# Reading a nanobody interface on a bacterial acetyltransferase

The target is an acetyltransferase from Alteromonadales, possibly a single domain of the protein. The binder is a nanobody, with residues numbered sequentially along each chain instead of by an antibody scheme.

Target sequence: MSFTKHYQAPNITDFMAIRNKVGWQNPAQSVVAKSLENSLFHICIEIDNTLVGYGRVVGDGAMYFYLLDIVVDPDFQSAGIGKSLMQEIERYLSKQITPGATVGLLAAHGKEAFYQQFGYQPRTGEPLGLGMCKFI

Starting nanobody: QVKLEESGGGLVQAGGSLRLSCAASGSTSGIDMSGWFRQAPGKEREFVADIDLDDAFIYYADSVKGRFTIYRDNYKNTVYLQMNSLKPEDTAVYYCNALGMDQYYEYWGQGTQVTVSS

Co-folded model of the target and the binder:
Amino acid sequence: MSFTKHYQAPNITDFMAIRNKVGWQNPAQSVVAKSLENSLFHICIEIDNTLVGYGRVVGDGAMYFYLLDIVVDPDFQSAGIGKSLMQEIERYLSKQITPGATVGLLAAHGKEAFYQQFGYQPRTGEPLGLGMCKFI
Amino acid sequence: QVKLEESGGGLVQAGGSLRLSCAASGSTSGIDMSGWFRQAPGKEREFVADIDLDDAFIYYADSVKGRFTIYRDNYKNTVYLQMNSLKPEDTAVYYCNALGMDQYYEYWGQGTQVTVSS
């Protein structure tokens, strides 16, 4: 099976569509556009000009990086596409980070083991506290 | 401890073809993606194509899809890039690249020059 990769922001309609397809809600399109514009790194995987895999990194480019929107179209669910997205993200991070940087993410339910393959560790509350989030 | 050796570069007229080879040696069992990047003078290194060695999924940059074909031999450890319908803008140093998963290691070849004359 043959795909294309590119490292620019995705088509906004395609980005919103793949999020809807996995059950994520989108804010207004202007908010989505601003969010995409403020990303440090994009990885897009497409087939026939259709977005089937996506991931991005946001942060300050120095000390703090956050992985977002790591998603594979359910019709193309395979460990290979998700792995390719993470390998590209890790390649980007390896060029950007110095010792002492923090890279974080919130895993989708049941996907913790996938991220552990890349060295991410769940926060258990010992010795460091749990991760915290607030939904507005 | 992975060594990548490229070959197959050279000078070719526009519309011509070349095949690049990348032979991997050393501790290659941990590599699961292999492919090609290129760098033209004064430009950043850019992705060309890669292949997942486990599921055989193939990825191309938009600029080369339909003209370039990546494939591996049956013995693995060698990845090829067949470049057809070459254009002057394909002129660059082409680098073989390999990635592991369990230990994130990235390996690069020394590069092979491809020059496409009009």

The site combines the target's N-terminal strand, around F3 and K5, with a helix bearing K83, Q87 and R91. The nanobody's CDR2 and adjoining framework lie along the strand, while all three CDRs meet the helix. Every structure here, and every verdict on binding, comes from computation rather than measurement. The starting nanobody is our first lead.

## Step 1

We begin with M to L at position 33 (CDR1) and F to I at position 57 (CDR2). M33 only grazes target K5, S84 and Q87, while F57 rests against target M1 and F3.

Introduced into this binder, the pair is a large predicted setback. No reliable pose emerges, so we cannot tell which change is responsible. The lead stands.

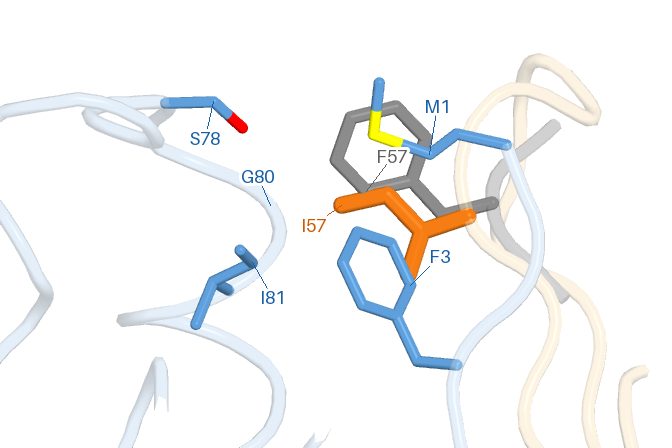
F to I at position 57 is overlaid on the lead's pose near target M1 and F3, with the old side chain gray, the new one orange and target residues blue. In every panel, a dashed line is a polar contact in that particular model; only those that persist from model to model count as bonds in the text.

## Step 2

F to I at position 57 now comes with I to L at position 58, whose backbone hydrogen-bonds to that of target M1 and F3.

Honestly, this mutant looks like a long stride backward in the prediction. Its placement is uncertain, leaving no contacts to explain why, and we set it aside.

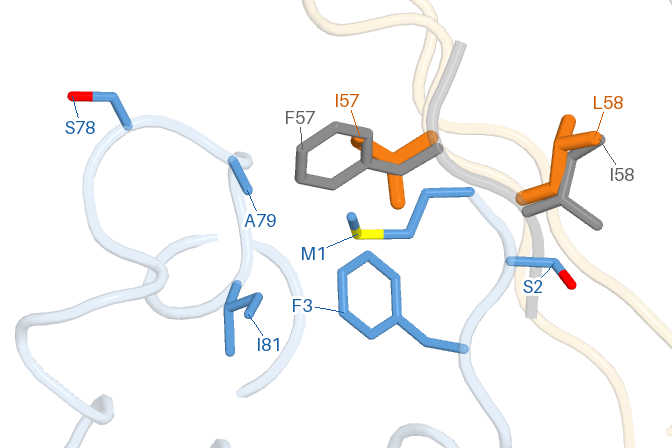
F to I at position 57 and I to L at position 58 appear near target M1, S2 and F3.

## Step 3

This time F to I at position 57 accompanies L to W at position 99 (CDR3), where the leucine touches target Q87.

The variant shows better predicted binding and becomes the current lead. I57 sits against target F3 and A79, and W99 spans target Q87, E90 and R91. The broad indole ring plausibly covers these long side chains better than leucine, though neither change is isolated. Evidently I57 is acceptable in some company.

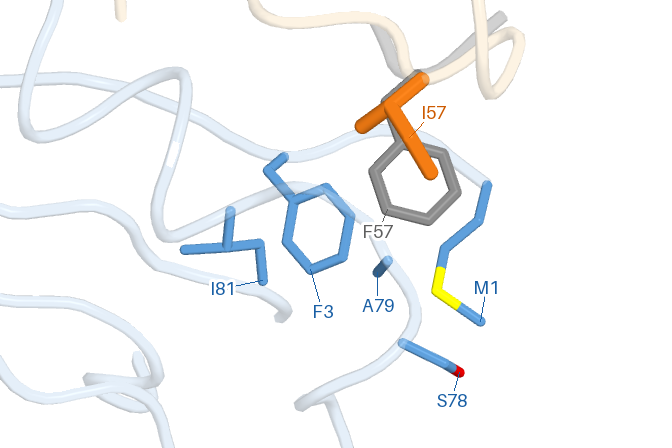
F to I at position 57 is shown beside target M1, F3 and A79.

## Step 4

Next come A to R at position 56, Y to M at position 59 and E to P at position 106. In CDR2, A56 has no stable contact, while Y59 nestles among target F3, K5, I45 and S84. In CDR3, E106 forms a salt bridge with target R91.

These changes yield a binder predicted to grip far less firmly than the current lead, with no dependable pose. Losing either the ring or the charge could be costly. None is kept.

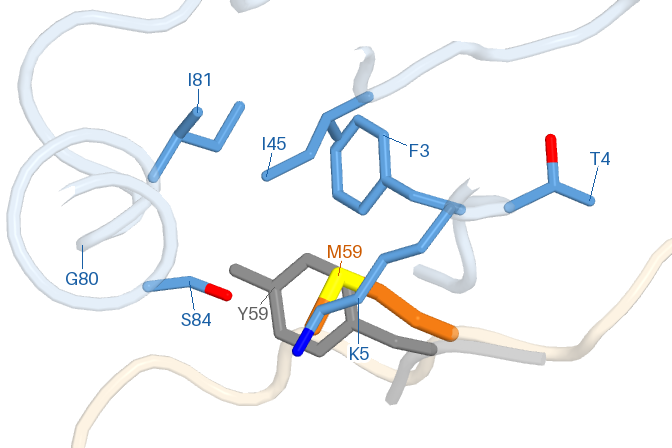
Y to M at position 59 is overlaid on the lead's pose among target F3, K5, I45 and S84.

## Step 5

We try D to E at position 54, I to L at position 58 and E to D at position 106. D54 pairs with target K83, I58 lies along target S2 and F3, and E106 pairs with target R91.

Together they are a predicted improvement, and all pass into the current lead. Both salt bridges survive, and the L58 backbone bonds to target M1 as well as F3. Binder D55 now reaches target K83, while binder D32 lets go of K83 and Q87. Binder Y59 gains a hydrogen bond to target S84. CDR2 may be seated better, but no single change earns the credit.

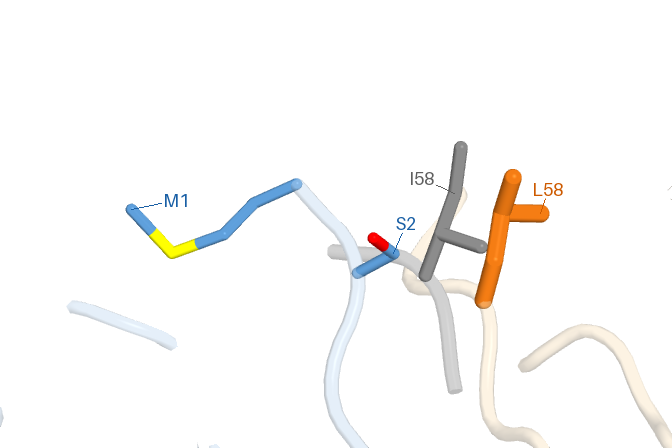
I to L at position 58 is shown beside target M1 and S2.

## Step 6

The changes are D to G at position 52, Y to W at position 59 and W to F at position 99. D52 (CDR2) pairs with target K83, Y59 fits between the target's strand and helix, and W99 covers target Q87, E90 and R91.

This mutant looks much worse computationally, has no trustworthy pose and is dropped. A missing charge or a poorly fitting ring could each explain it.

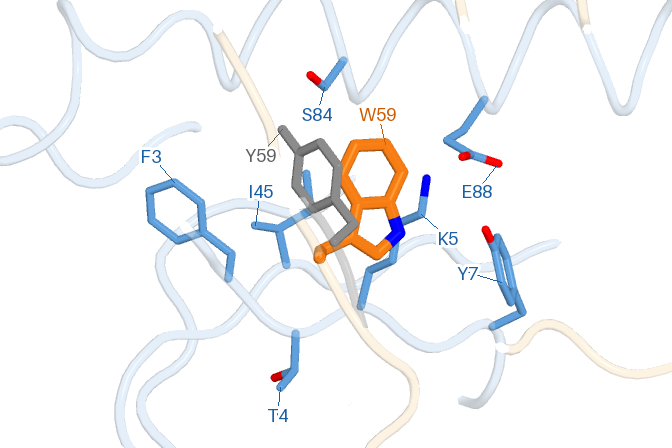
Y to W at position 59 is overlaid on the lead's pose near target F3, K5 and S84.

## Step 7

Here we make D to N at position 52 and D to Q at position 106. The aspartates form salt bridges with target K83 and R91, respectively.

The variant shows far poorer predicted binding, so the lead stays. N52 scarcely reaches K83, Q106 offers R91 a hydrogen bond in place of a salt bridge, and binder D55 also loses K83. Neutral amides seem weak substitutes for acids opposite these positive charges.

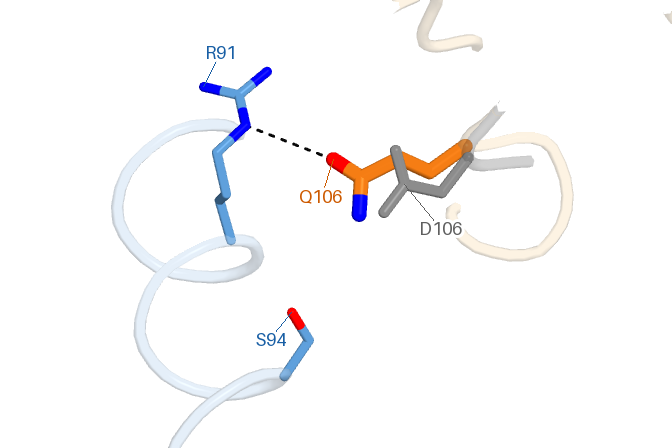
D to Q at position 106 is shown near target R91 and S94, with the old binder overlaid on the new pose.

## Step 8

We combine E to D at position 54, which pairs with target K83, and Y to D at position 59, which contacts target F3, K5, I45 and S84.

The resulting binder is expected to hold much less firmly, lacks a credible pose and is discarded. D54 worked in earlier leads, so suspicion falls on D59, a small charged residue in partly hydrophobic surroundings.

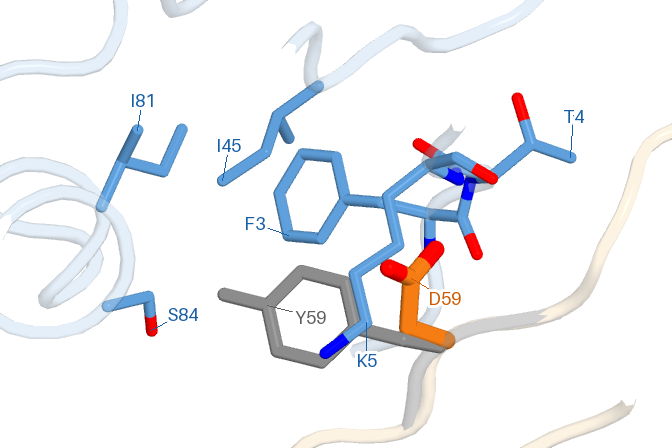
Y to D at position 59 is overlaid on the lead's pose near target F3, K5 and I45.

## Step 9

Now M to L at position 33 is tested alone. In the current lead, M33 leans on target Q87.

In this binder, the change is a major predicted setback, with no convincing pose, so M33 stays. Perhaps unbranched, flexible methionine fits where branched leucine sits awkwardly.

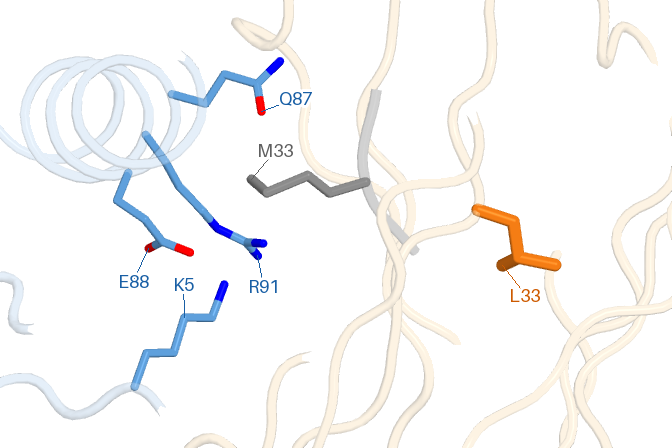
M to L at position 33 is overlaid on the lead's pose near target Q87, E88 and R91.

## Step 10

We make I to T at position 57, Y to H at position 59 and D to I at position 106. I57 touches target F3 and G80, Y59 lies between target F3 and S84, and D106 pairs with target R91.

Honestly, the prediction makes this a big retreat, and the lead is unchanged. The binder cannot be placed with confidence. Reduced hydrophobic surface and a lost charge are both possible causes.

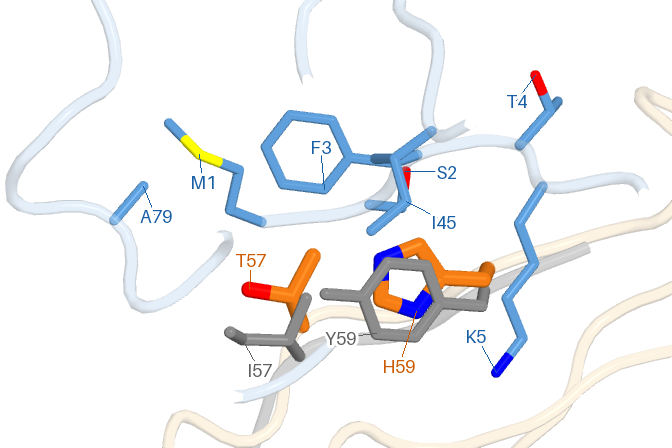
Y to H at position 59 and I to T at position 57 are overlaid on the lead's pose near target F3, K5 and I45.

## Step 11

This step makes D to E at position 52, where the aspartate forms a salt bridge with target K83.

The variant shows better modelled binding and becomes the current lead. E52 retains the bridge and adds a hydrogen bond to target Q87. Its extra methylene probably supplies reach while preserving the charge that glycine and asparagine lacked.

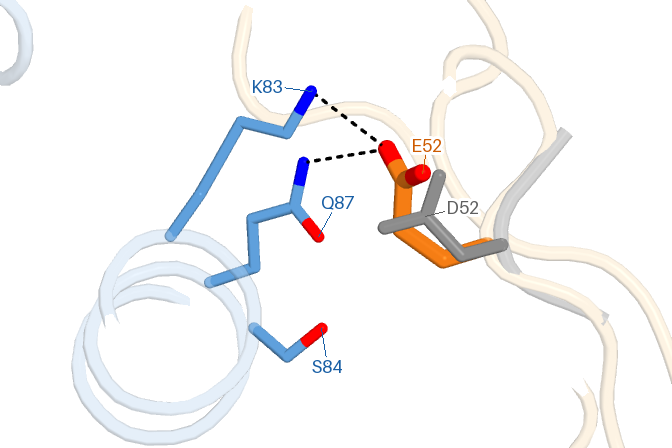
D to E at position 52 is shown with target K83, S84 and Q87.

## Step 12

Next are L to E at position 58 and W to D at position 99. L58 runs along target M1, S2 and F3, and W99 lies over target Q87, E90 and R91.

The pair yields a binder with a far weaker predicted grip, and neither is retained. E58 loses the backbone bond to M1. D99 gains a salt bridge with R91 but gives up the ring's packing, while binder E52 loses target Q87 and binder D55 loses target K83. The new bridge apparently cannot repay these losses.

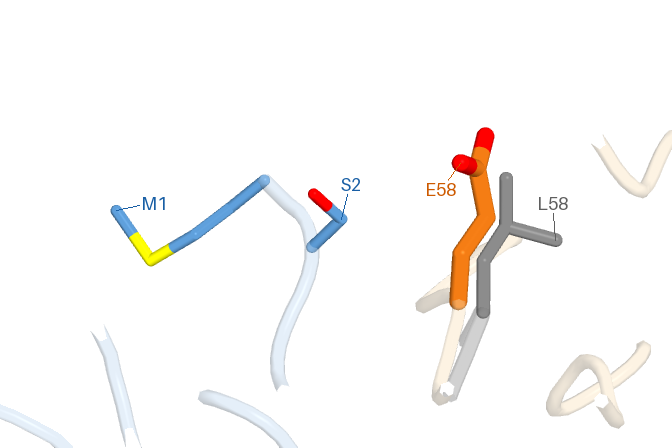
L to E at position 58 is shown beside target M1 and S2.

## Step 13

We try D to T at position 55, a CDR2 residue paired with target K83.

Introduced here, it is a severe setback for computed binding, so D55 remains. T55 makes no lasting contact and the pose shifts, separating binder E52 from target K83 and Q87, and binder M33 from Q87. The aspartate may help position its neighbours as well as supply charge.

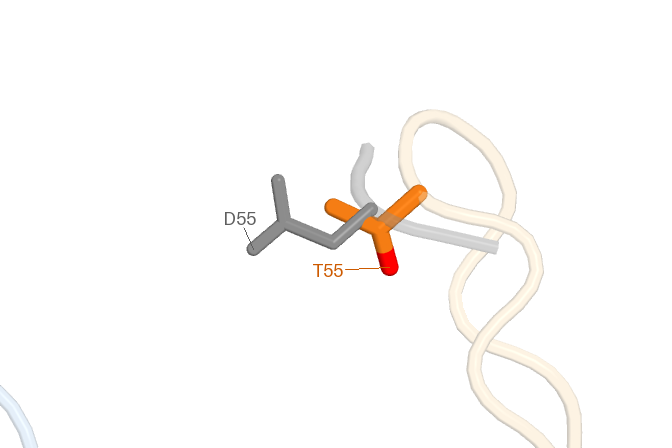
D to T at position 55 is shown with the old binder overlaid on the new pose and no target residue close enough to draw.

## Step 14

M to L at position 33 is paired with M to L at position 101 (CDR3). M33 contacts target Q87, and M101 contacts target E90 and F118.

This mutant looks like a substantial decline in predicted binding, and we keep both methionines. L33 still touches Q87, but L101 retains only F118. Binder E52, D55 and D62 lose their links to target Q87, K83 and T4, respectively. Since L33 was already harmful alone, the part played by L101 is unclear.

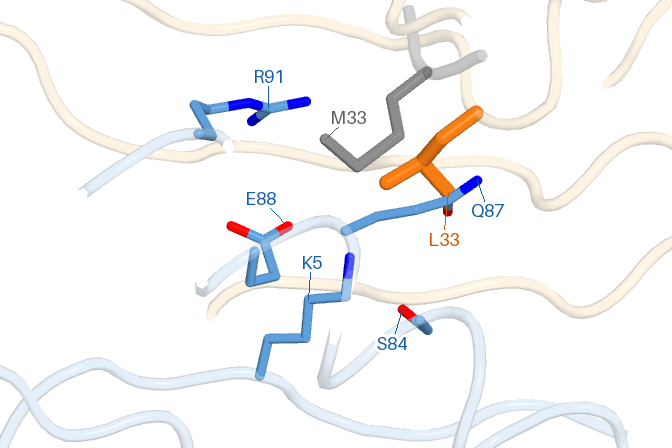
M to L at position 33 is shown near target S84, Q87 and E88.

## Step 15

We combine D to T at position 55, I to W at position 57 and N to P at position 97 (CDR3). D55 pairs with target K83, I57 touches target F3 and G80, and N97 hydrogen-bonds to target R91.

The variant shows much poorer predicted binding, has no reliable pose and is not adopted. T55 alone could account for that, so we learn little about the others.

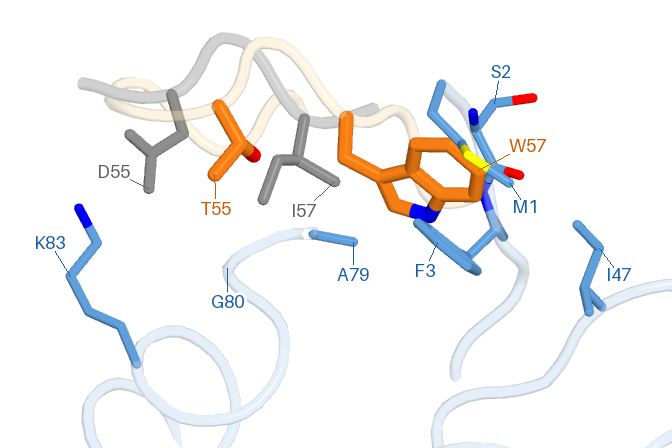
I to W at position 57 and D to T at position 55 are overlaid on the lead's pose near target F3, G80 and K83.

## Step 16

Here the change is D to H at position 50 (CDR2). D50 forms a salt bridge with target K5 but also sits near the like charge of target E88.

Histidine yields a binder predicted to grip far less firmly than the current lead, with no settled pose, so D50 stays. The attraction to K5 probably outweighs the repulsion from E88, though histidine's bulk may also matter.

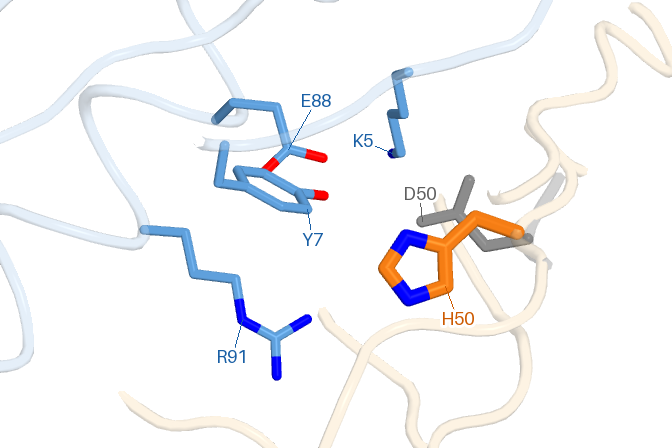
D to H at position 50 is overlaid on the lead's pose near target K5, Y7 and E88.

## What this target wants

The best design is the lead from step 11, carrying E52, E54, I57, L58, W99 and D106. Its predicted binding is far better than the starting nanobody's, and its interface is modelled with confidence.

Final nanobody: QVKLEESGGGLVQAGGSLRLSCAASGSTSGIDMSGWFRQAPGKEREFVADIELEDAILYYADSVKGRFTIYRDNYKNTVYLQMNSLKPEDTAVYYCNAWGMDQYYDYWGQGTQVTVSS

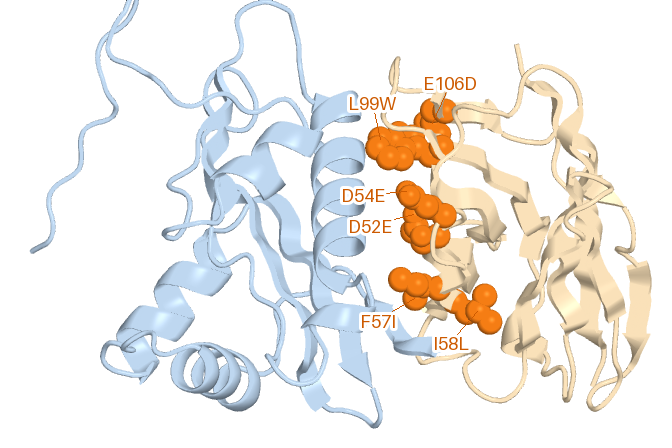
The final complex shows the target in pale blue, the binder in pale orange and side chains that differ from the start as orange spheres.

The predictions favor acids facing the target's positive charges: binder D50 at K5, binder E52, E54 and D55 around K83, and binder D106 at R91. Single changes support D50, E52 and D55 most directly, with glutamate preferred to aspartate at position 52.

They also favor close packing around these bridges. Binder L58 and Y60 pair through their backbones with the target's N-terminal strand, while binder I57 and Y59 rest against target F3. On the target helix, the preferred arrangement has flexible binder M33 at Q87 and broad binder W99 across Q87, E90 and R91.

The modelled results argue against neutralizing these acids or placing leucine at binder position 33. Replacing binder Y59 or shrinking W99 also looks risky, although each was tried only alongside other changes.